Exposed leucines, valine and phenylalanine share this site with lysines, glutamines and aspartates. A binder has to cover the greasy side chains while leaving their polar neighbors access to water or a suitable partner. The target is a VapC family toxin from a type II toxin-antitoxin system of Microbacteriaceae, and the design is a helical minibinder of 67 residues. All structures and binding effects described here come from prediction, and none has been measured.

Target sequence: MAKRSGELTGIDTNVLLRALLQDDPVQSPVATKLLSSLTPSAPGFIAHATLIEMHWVMTRTFNTPKNQCLAVLRKLTELAMIEFEDAEGIIRAVALAEEGADFPDALIHTTMEQFMIERVVTFDKNAAKRLEWEVLRA

Starting binder: MTEEERELLEAFKAELRRRFYALRNAYDDSPEAEREADELFEVFELAITLKMENSPKYRAYVARVLA

Backbone model:
Amino acid sequence: MAKRSGELTGIDTNVLLRALLQDDPVQSPVATKLLSSLTPSAPGFIAHATLIEMHWVMTRTFNTPKNQCLAVLRKLTELAMIEFEDAEGIIRAVALAEEGADFPDALIHTTMEQFMIERVVTFDKNAAKRLEWEVLRA
Amino acid sequence: MTEEERELLEAFKAELRRRFYALRNAYDDSPEAEREADELFEVFELAITLKMENSPKYRAYVARVLA
Repeated sequence: MAKRSGELTGIDTNVLLRALLQDDPVQSPVATKLLSSLTPSAPGFIAHATLIEMHWVMTRTFNTPKNQCLAVLRKLTELAMIEFEDAEGIIRAVALAEEGADFPDALIHTTMEQFMIERVVTFDKNAAKRLEWEVLRA
Repeated sequence: MTEEERELLEAFKAELRRRFYALRNAYDDSPEAEREADELFEVFELAITLKMENSPKYRAYVARVLA
């Protein structure tokens, strides 16, 4: 159980990816230094939007297989020095994605649950099947 | 990956480990703080390993960095 007493540092997608992927000889060491300085009492913060962007970059730009990207996401949620908007919702979204849902859709779904939204509508048949959303008919 | 590329990955991980722990400014030598640092570094290791496995361009980049 972490008790935050220091500064909470927001981490955007660029910084996160430079550290994780070590793909820039100037920026990656800087990003690594920042992340390595985080503690449970002065943690980093990663928003849902950042996780969606990270997923998109990894799967579409770097062609990372879906399950490999999900493994990174799961490990991020387990870190003691990183806080999230809703870690439980992210973990559940990862589990739904492991079962076939698209991760961004799954995170939208768990966010809707957080706000007690009972009816979610879509044109996407796969999303509706995986997440029990309602397909809108033309 | 080839044997040479696997050796390259291990060299890159070793260099990253050195930099990570040299840059870490722990206020606490507790087993808990060390475990937390190890867990963070494991995410780095996983991510770069996955990219090495999936990206020939990244393998070439790492070779240039370590040369």

Mutations are always in the binder. Each mutant is made from and compared with the parent sequence, the best design up to that point.

## Mutant 1: Tyr58Leu

Tyr58, in helix 3, hydrogen-bonds to the backbone of target Leu21 and rests against target Asp23. The Tyr58Leu variant shows much poorer predicted binding. It cannot be placed reliably on the target. Leucine has neither tyrosine's reach nor its hydroxyl, so the mutation probably removes a polar anchor.

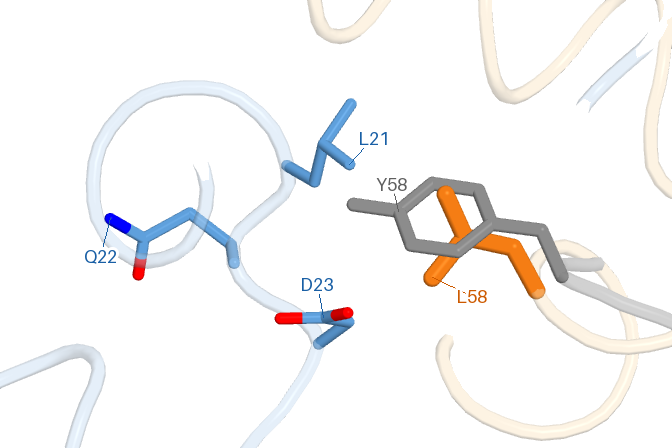
Tyr58Leu beside target Leu21, Gln22 and Asp23, with the old side chain gray, the new one orange and target residues blue. Here and below, any dashes link polar atoms that lie close in one sampled model; the description keeps to bonds found in a majority of the models.

## Mutant 2: Glu36Asp, Asn54Ala, Tyr61Ser

In helix 2, Glu36 lies against target Pro40 and Ala80, while Asn54 meets target Pro65 and hydrogen-bonds to target Gln68. Tyr61, in helix 3, covers target Asp23 and Pro25. We'd expect this variant to bind more weakly than the parent sequence. Asp36 and Ala54 only graze the target, and Ser61 makes no lasting contact. All three are shorter, and any could account for the loss.

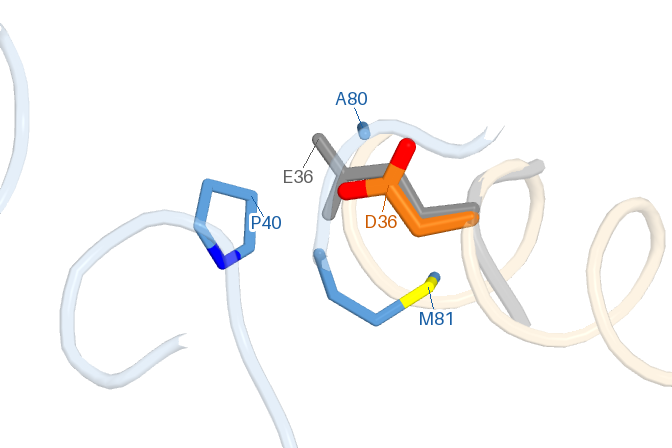
Glu36Asp with target Pro40, Ala80 and Met81.

## Mutant 3: Val43Ala

Val43, in the middle of helix 2, nestles against target Lys75, Leu76 and Leu79. In the prediction, Val43Ala appears to compromise binding. Alanine just brushes target Leu20 and Lys75, and binder Leu40 loses target Leu79. Valine's extra methyl groups likely fill space in this hydrophobic patch.

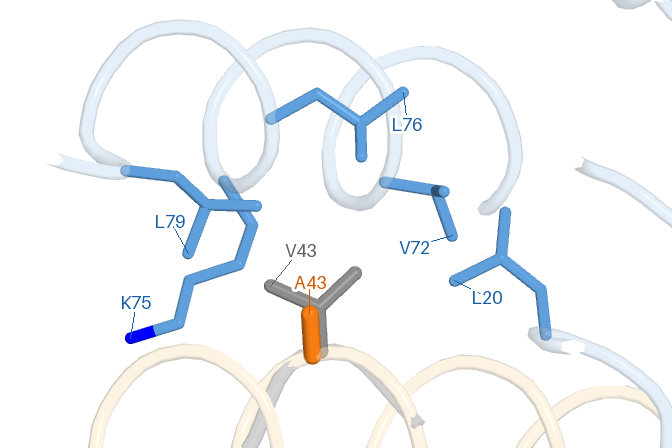
Val43Ala among target Leu20, Val72, Lys75, Leu76 and Leu79.

## Mutant 4: Phe12Ser, Leu40Asn, Tyr61Asn

Phe12, in helix 1, touches target Gln22. Leu40 sits among target Leu35, Leu79 and Met81, and Tyr61 covers target Asp23 and Pro25. This variant shows far poorer predicted binding. No trustworthy complex emerges. An amide in Leu40's greasy surroundings is a plausible cause, but two aromatic rings disappear with it.

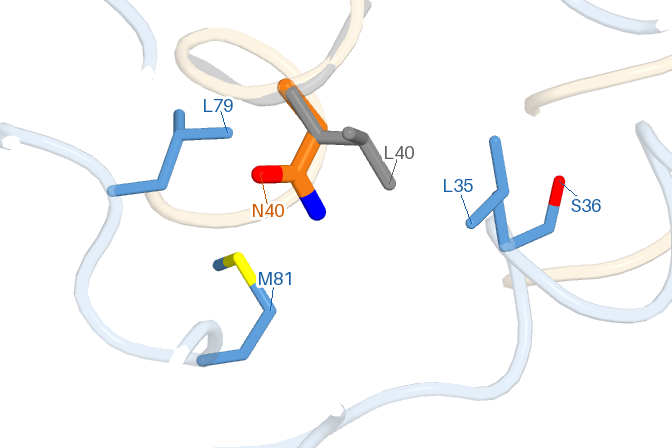
Leu40Asn with target Leu35, Ser36, Leu79 and Met81.

## Mutant 5: Leu50Ala

Leu50, late in helix 2, leans on target Gln68. For Leu50Ala, we'd expect binding to be much stronger than that of the parent sequence, which it replaces. Alanine still touches target Gln68, binder Glu53 gains a hydrogen bond to that glutamine, and binder Phe44 reaches target Thr32. Removing leucine may let the helix settle more favorably.

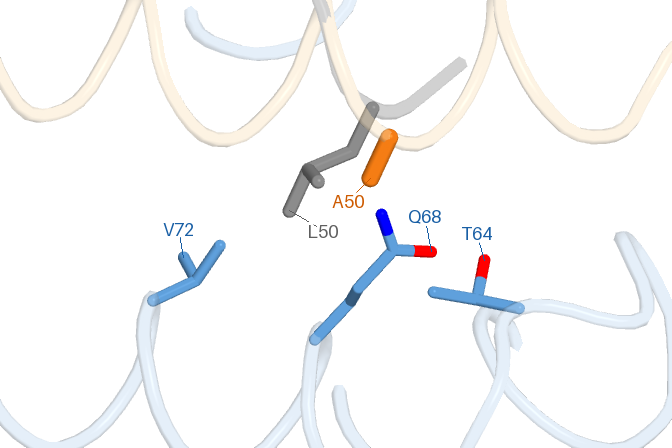
Leu50Ala near target Thr64, Gln68 and Val72.

## Mutant 6: Glu39Ala, Glu42Met, Ala50Lys

Along helix 2, Glu39 skims target Glu78 and Leu79, Glu42 forms a salt bridge with target Lys75, and Ala50 meets target Gln68. Together, the mutations appear to compromise modelled binding severely. The binder's placement becomes uncertain. Losing the salt bridge or forcing a long, charged chain into position 50 could each be responsible.

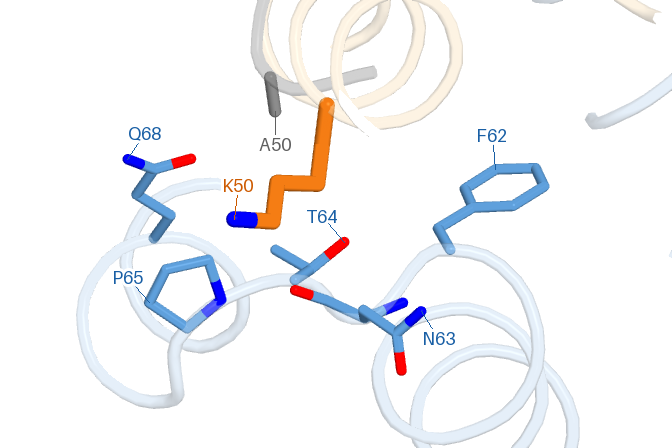
Ala50Lys with target Phe62, Asn63, Thr64, Pro65 and Gln68.

## Mutant 7: Ala50Thr, Lys51Ala, Tyr61Arg

Ala50 touches target Gln68. Lys51 runs along target Leu21 and Phe62 and pairs with target Asp23, which Tyr61 also contacts. The variant shows poorer predicted binding. Thr50 adds target Thr64, but Ala51 hardly reaches target Leu21. Arg61 takes over the salt bridge to target Asp23 while approaching the like charge of target Arg18. That repulsion, or the lost cover at position 51, may outweigh the new contacts.

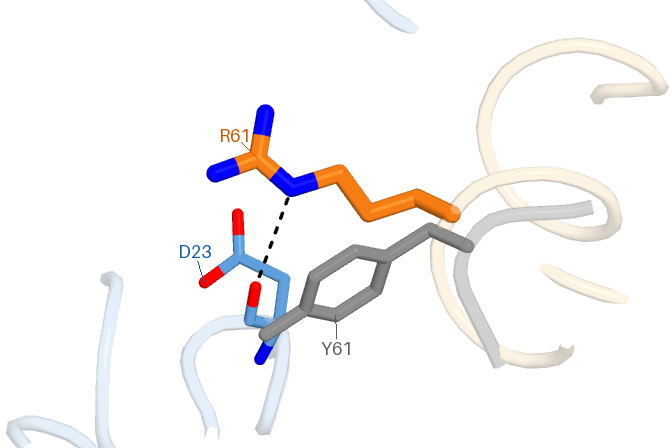
Tyr61Arg beside target Asp23, with the old binder laid onto the new pose.

## Mutant 8: Phe12Gln, Glu39Lys, Phe44Lys

Phe12 now only brushes target Gln22, as Glu39 does target Glu78 and Leu79. Phe44, central in helix 2, contacts target Ala19, Leu20, Thr32 and Leu35. We'd expect binding far weaker than the parent's. Gln12 and Lys39 remain marginal. Lys44 hydrogen-bonds to target Thr32 and the Ala19 backbone, but binder Ala47 loses target Leu20. Burying a charge among leucines is the likeliest cost, though it is not tested alone.

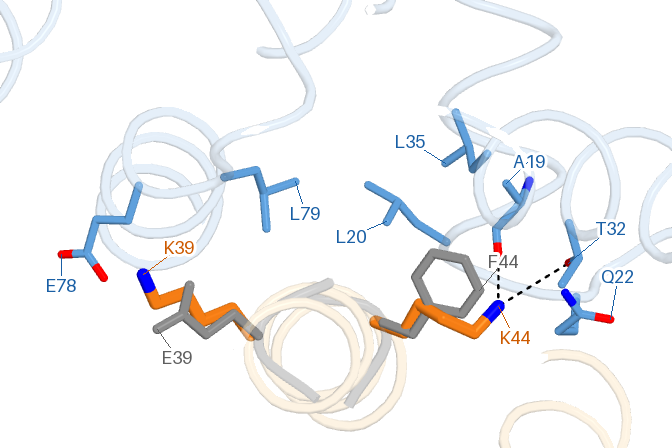
Phe44Lys and Glu39Lys with target Ala19, Leu20, Gln22, Thr32, Leu35, Glu78 and Leu79.

## Mutant 9: Phe12Asn, Lys51Glu, Glu53Asp

Phe12 grazes target Gln22, Lys51 contacts target Leu21, Phe62 and Asp23, and Glu53 hydrogen-bonds to target Gln68. The combination appears to compromise predicted binding badly. Asn12 has no stable contact, Glu51 keeps only target Phe62, and Asp53 loses the hydrogen bond. An acid near target Asp23 may be repelled, although the other losses could matter too.

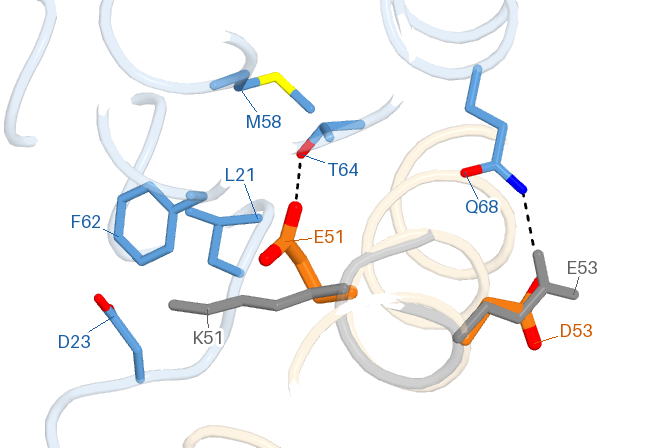
Lys51Glu and Glu53Asp with target Leu21, Asp23, Met58, Phe62, Thr64 and Gln68.

## Mutant 10: Ala47Leu

Ala47, in helix 2, faces target Leu20. The Ala47Leu variant shows poorer computed binding. Leucine reaches further, adding target Leu21, Met58 and Val72, yet binder Phe44 loses target Thr32 and binder Lys51 loses its salt bridge. The extra bulk probably shifts the helix at its neighbors' expense.

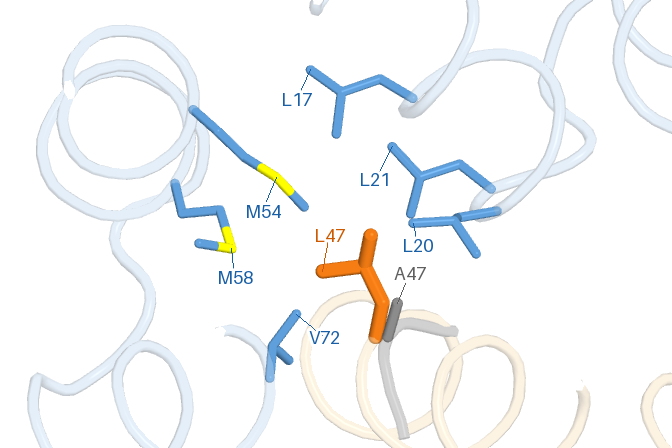
Ala47Leu among target Leu17, Leu20, Leu21, Met54, Met58 and Val72.

## Mutant 11: Arg24Gln

Arg24, in helix 1, makes glancing contact with target Ser36. For Arg24Gln, we'd expect binding on par with the parent's, and the parent stays. Glutamine lies against target Ser36 and hydrogen-bonds to its backbone. At the interface's edge, such a bond may simply replace one with water.

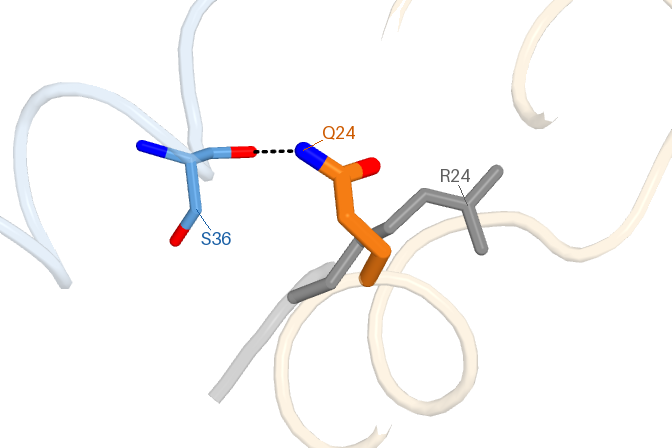
Arg24Gln beside target Ser36.

## Mutant 12: Arg24Gln, Lys51Met, Ser55Asn

Arg24 skims target Ser36, Lys51 contacts target Leu21, Phe62 and Asp23, and Ser55, in the loop after helix 2, has no regular partner. These mutations appear to boost predicted binding, and the mutant becomes the parent sequence.

Met51 keeps target Leu21 and Phe62 without the salt bridge, while Gln24 and Asn55 lightly touch target Ser36 and Phe62, respectively. Since Arg24Gln alone looks neutral, the gain probably involves the other two. Methionine can cover nonpolar surface without the cost of stripping water from a charge, but its effect is not separated from that of Asn55.

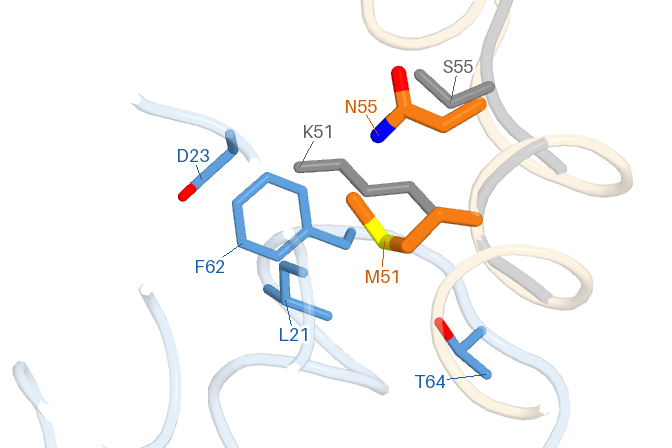
Lys51Met and Ser55Asn with target Leu21, Asp23, Phe62 and Thr64.

## Mutant 13: Glu36Leu

Glu36, early in helix 2, rests on target Pro40. The Glu36Leu variant shows much poorer predicted binding. Leucine adds target Thr39 and Met81, but binder Phe12, Leu23 and Leu40 lose target Gln22, Lys33 and Leu79, respectively. These scattered changes suggest a shifted pose, though they do not fully explain so large a drop.

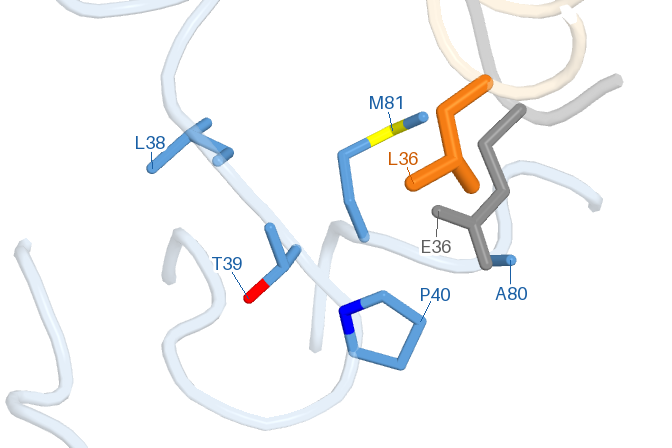
Glu36Leu with target Leu38, Thr39, Pro40, Ala80 and Met81.

## Mutant 14: Leu23Asp

Binder Leu23, in helix 1, lies along target Lys33. For Leu23Asp, we'd expect far weaker binding than the parent's. Aspartate scarcely reaches the lysine and forms no salt bridge, and binder Tyr61 loses target Pro25. These modest changes leave the size of the effect unexplained.

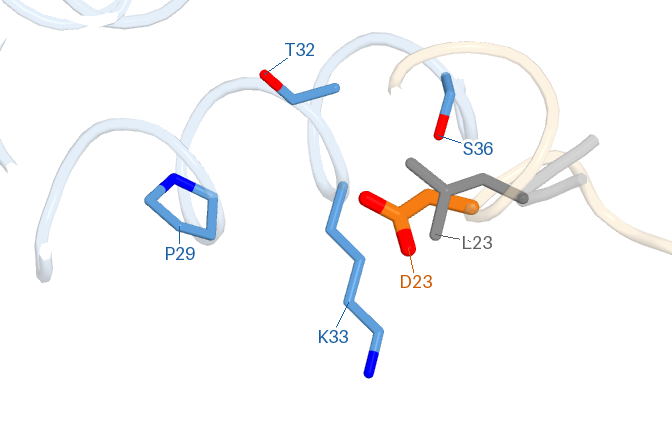
Leu23Asp near target Pro29, Thr32, Lys33 and Ser36.

## Mutant 15: Leu46Asp

Leu46, in helix 2, covers target Ala71, Val72 and Lys75. In the model, Leu46Asp appears to compromise binding sharply. Aspartate forms a salt bridge with target Lys75 but leaves Ala71 and Val72 behind. The charge pair seems a poor trade for hydrophobic cover.

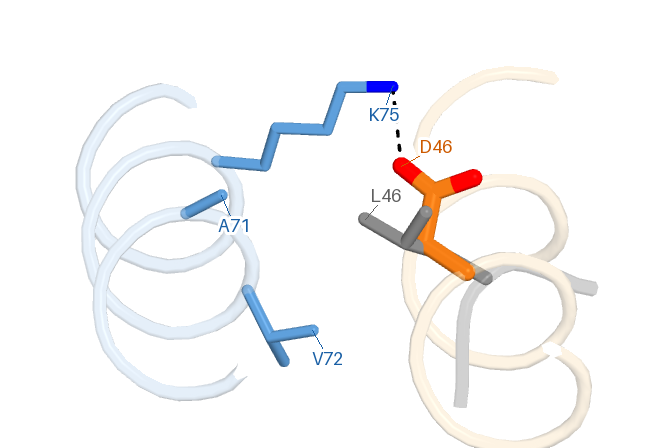
Leu46Asp with target Ala71, Val72 and Lys75.

## Mutant 16: Phe44Ile

Phe44 contacts target Ala19, Leu20 and Leu35. The Phe44Ile variant shows better predicted binding and becomes the parent sequence. Isoleucine keeps only target Leu20, while binder Phe20 gains target Thr32 and binder Glu36 gains target Met81. A smaller side chain that stays hydrophobic may let both helices seat more comfortably.

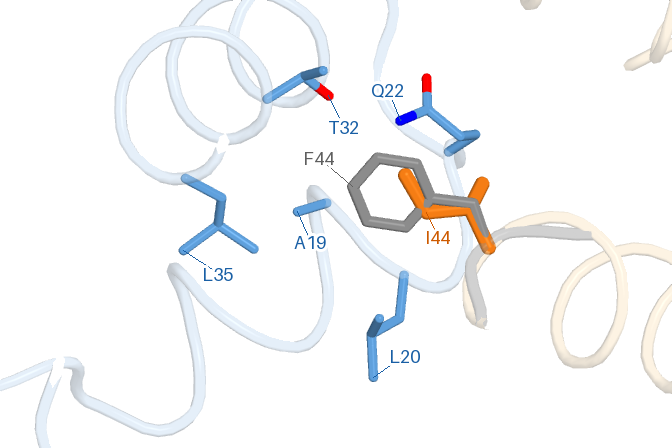
Phe44Ile among target Ala19, Leu20, Gln22, Thr32 and Leu35.

## Mutant 17: Leu23Asp

Binder Leu23 still lies along target Lys33, now with Ile44 in the parent. For this variant, we'd expect binding to match that of the parent, which is kept. The aspartate makes no persistent contact, and binder Leu40 picks up target Ser36. The contrast with mutant 14 suggests that Leu23's value depends on the surrounding sequence, though the contacts do not show why.

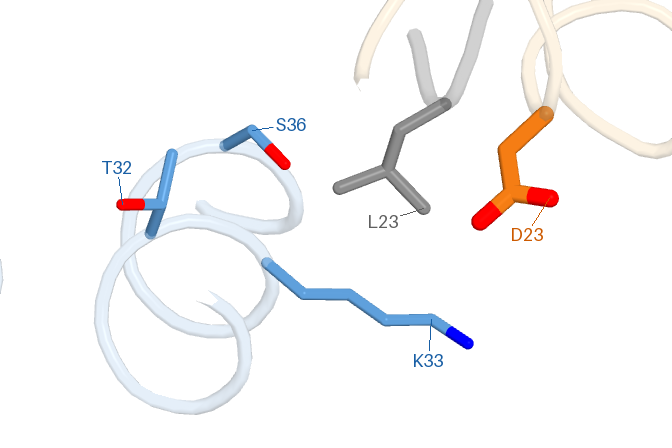
Leu23Asp near target Thr32, Lys33 and Ser36.

## Mutant 18: Phe20Met, Leu23Asp, Ala50Ile

Phe20, in helix 1, spans target Thr32 and Ser36, Leu23 meets target Lys33, and Ala50 touches target Gln68. The combination appears to be neutral for predicted binding, so the parent stays. Met20 keeps only target Thr32, binder Asp23 grazes target Lys33, and Ile50 adds target Thr64. Position 50 can evidently hold more than a methyl group in this setting, although gains and losses may be cancelling.

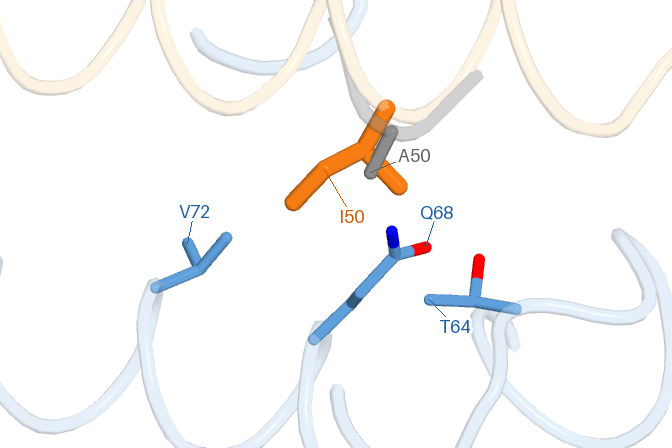
Ala50Ile with target Thr64, Gln68 and Val72.

## What the target asks of a binder

The best design is mutant 16, carrying Arg24Gln, Phe44Ile, Leu50Ala, Lys51Met and Ser55Asn. Its interface is modelled with confidence, and it is predicted to bind far better than the starting binder.

Final binder: MTEEERELLEAFKAELRRRFYALQNAYDDSPEAEREADELFEVIELAITAMMENNPKYRAYVARVLA

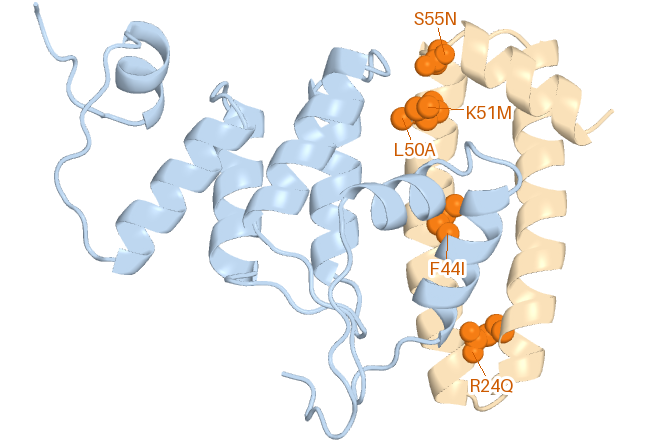
The final complex, with the target pale blue, the binder pale orange and side chains that differ from the start as orange spheres.

The predictions favor a hydrophobic face on helix 2, sized to fit the surface around target Leu20, Leu21, Val72 and Leu79. Binder position 43 prefers valine to alanine, 44 isoleucine to phenylalanine, and 46 leucine to aspartate. Alanine is favored over leucine at 47 and 50, although isoleucine is tolerated at 50 alongside other changes. Leu40 and Met51 extend this face, with support only from combined mutations.

Around it, the predictions favor keeping Tyr58 for its hydrogen bond to the target Leu21 backbone, and Glu36 beside target Pro40. The best model also pairs binder Glu42 with target Lys75, and binder Glu53 and Asn54 with target Gln68, though none is tested alone. Positions 20, 23 and 24 in helix 1 look more forgiving, with 23 depending on context.

The changes to avoid, by these predictions, are charges in the hydrophobic face, shortened anchors such as Val43 and Tyr58, and leucine at 36 or 47, where extra local contacts come with losses elsewhere.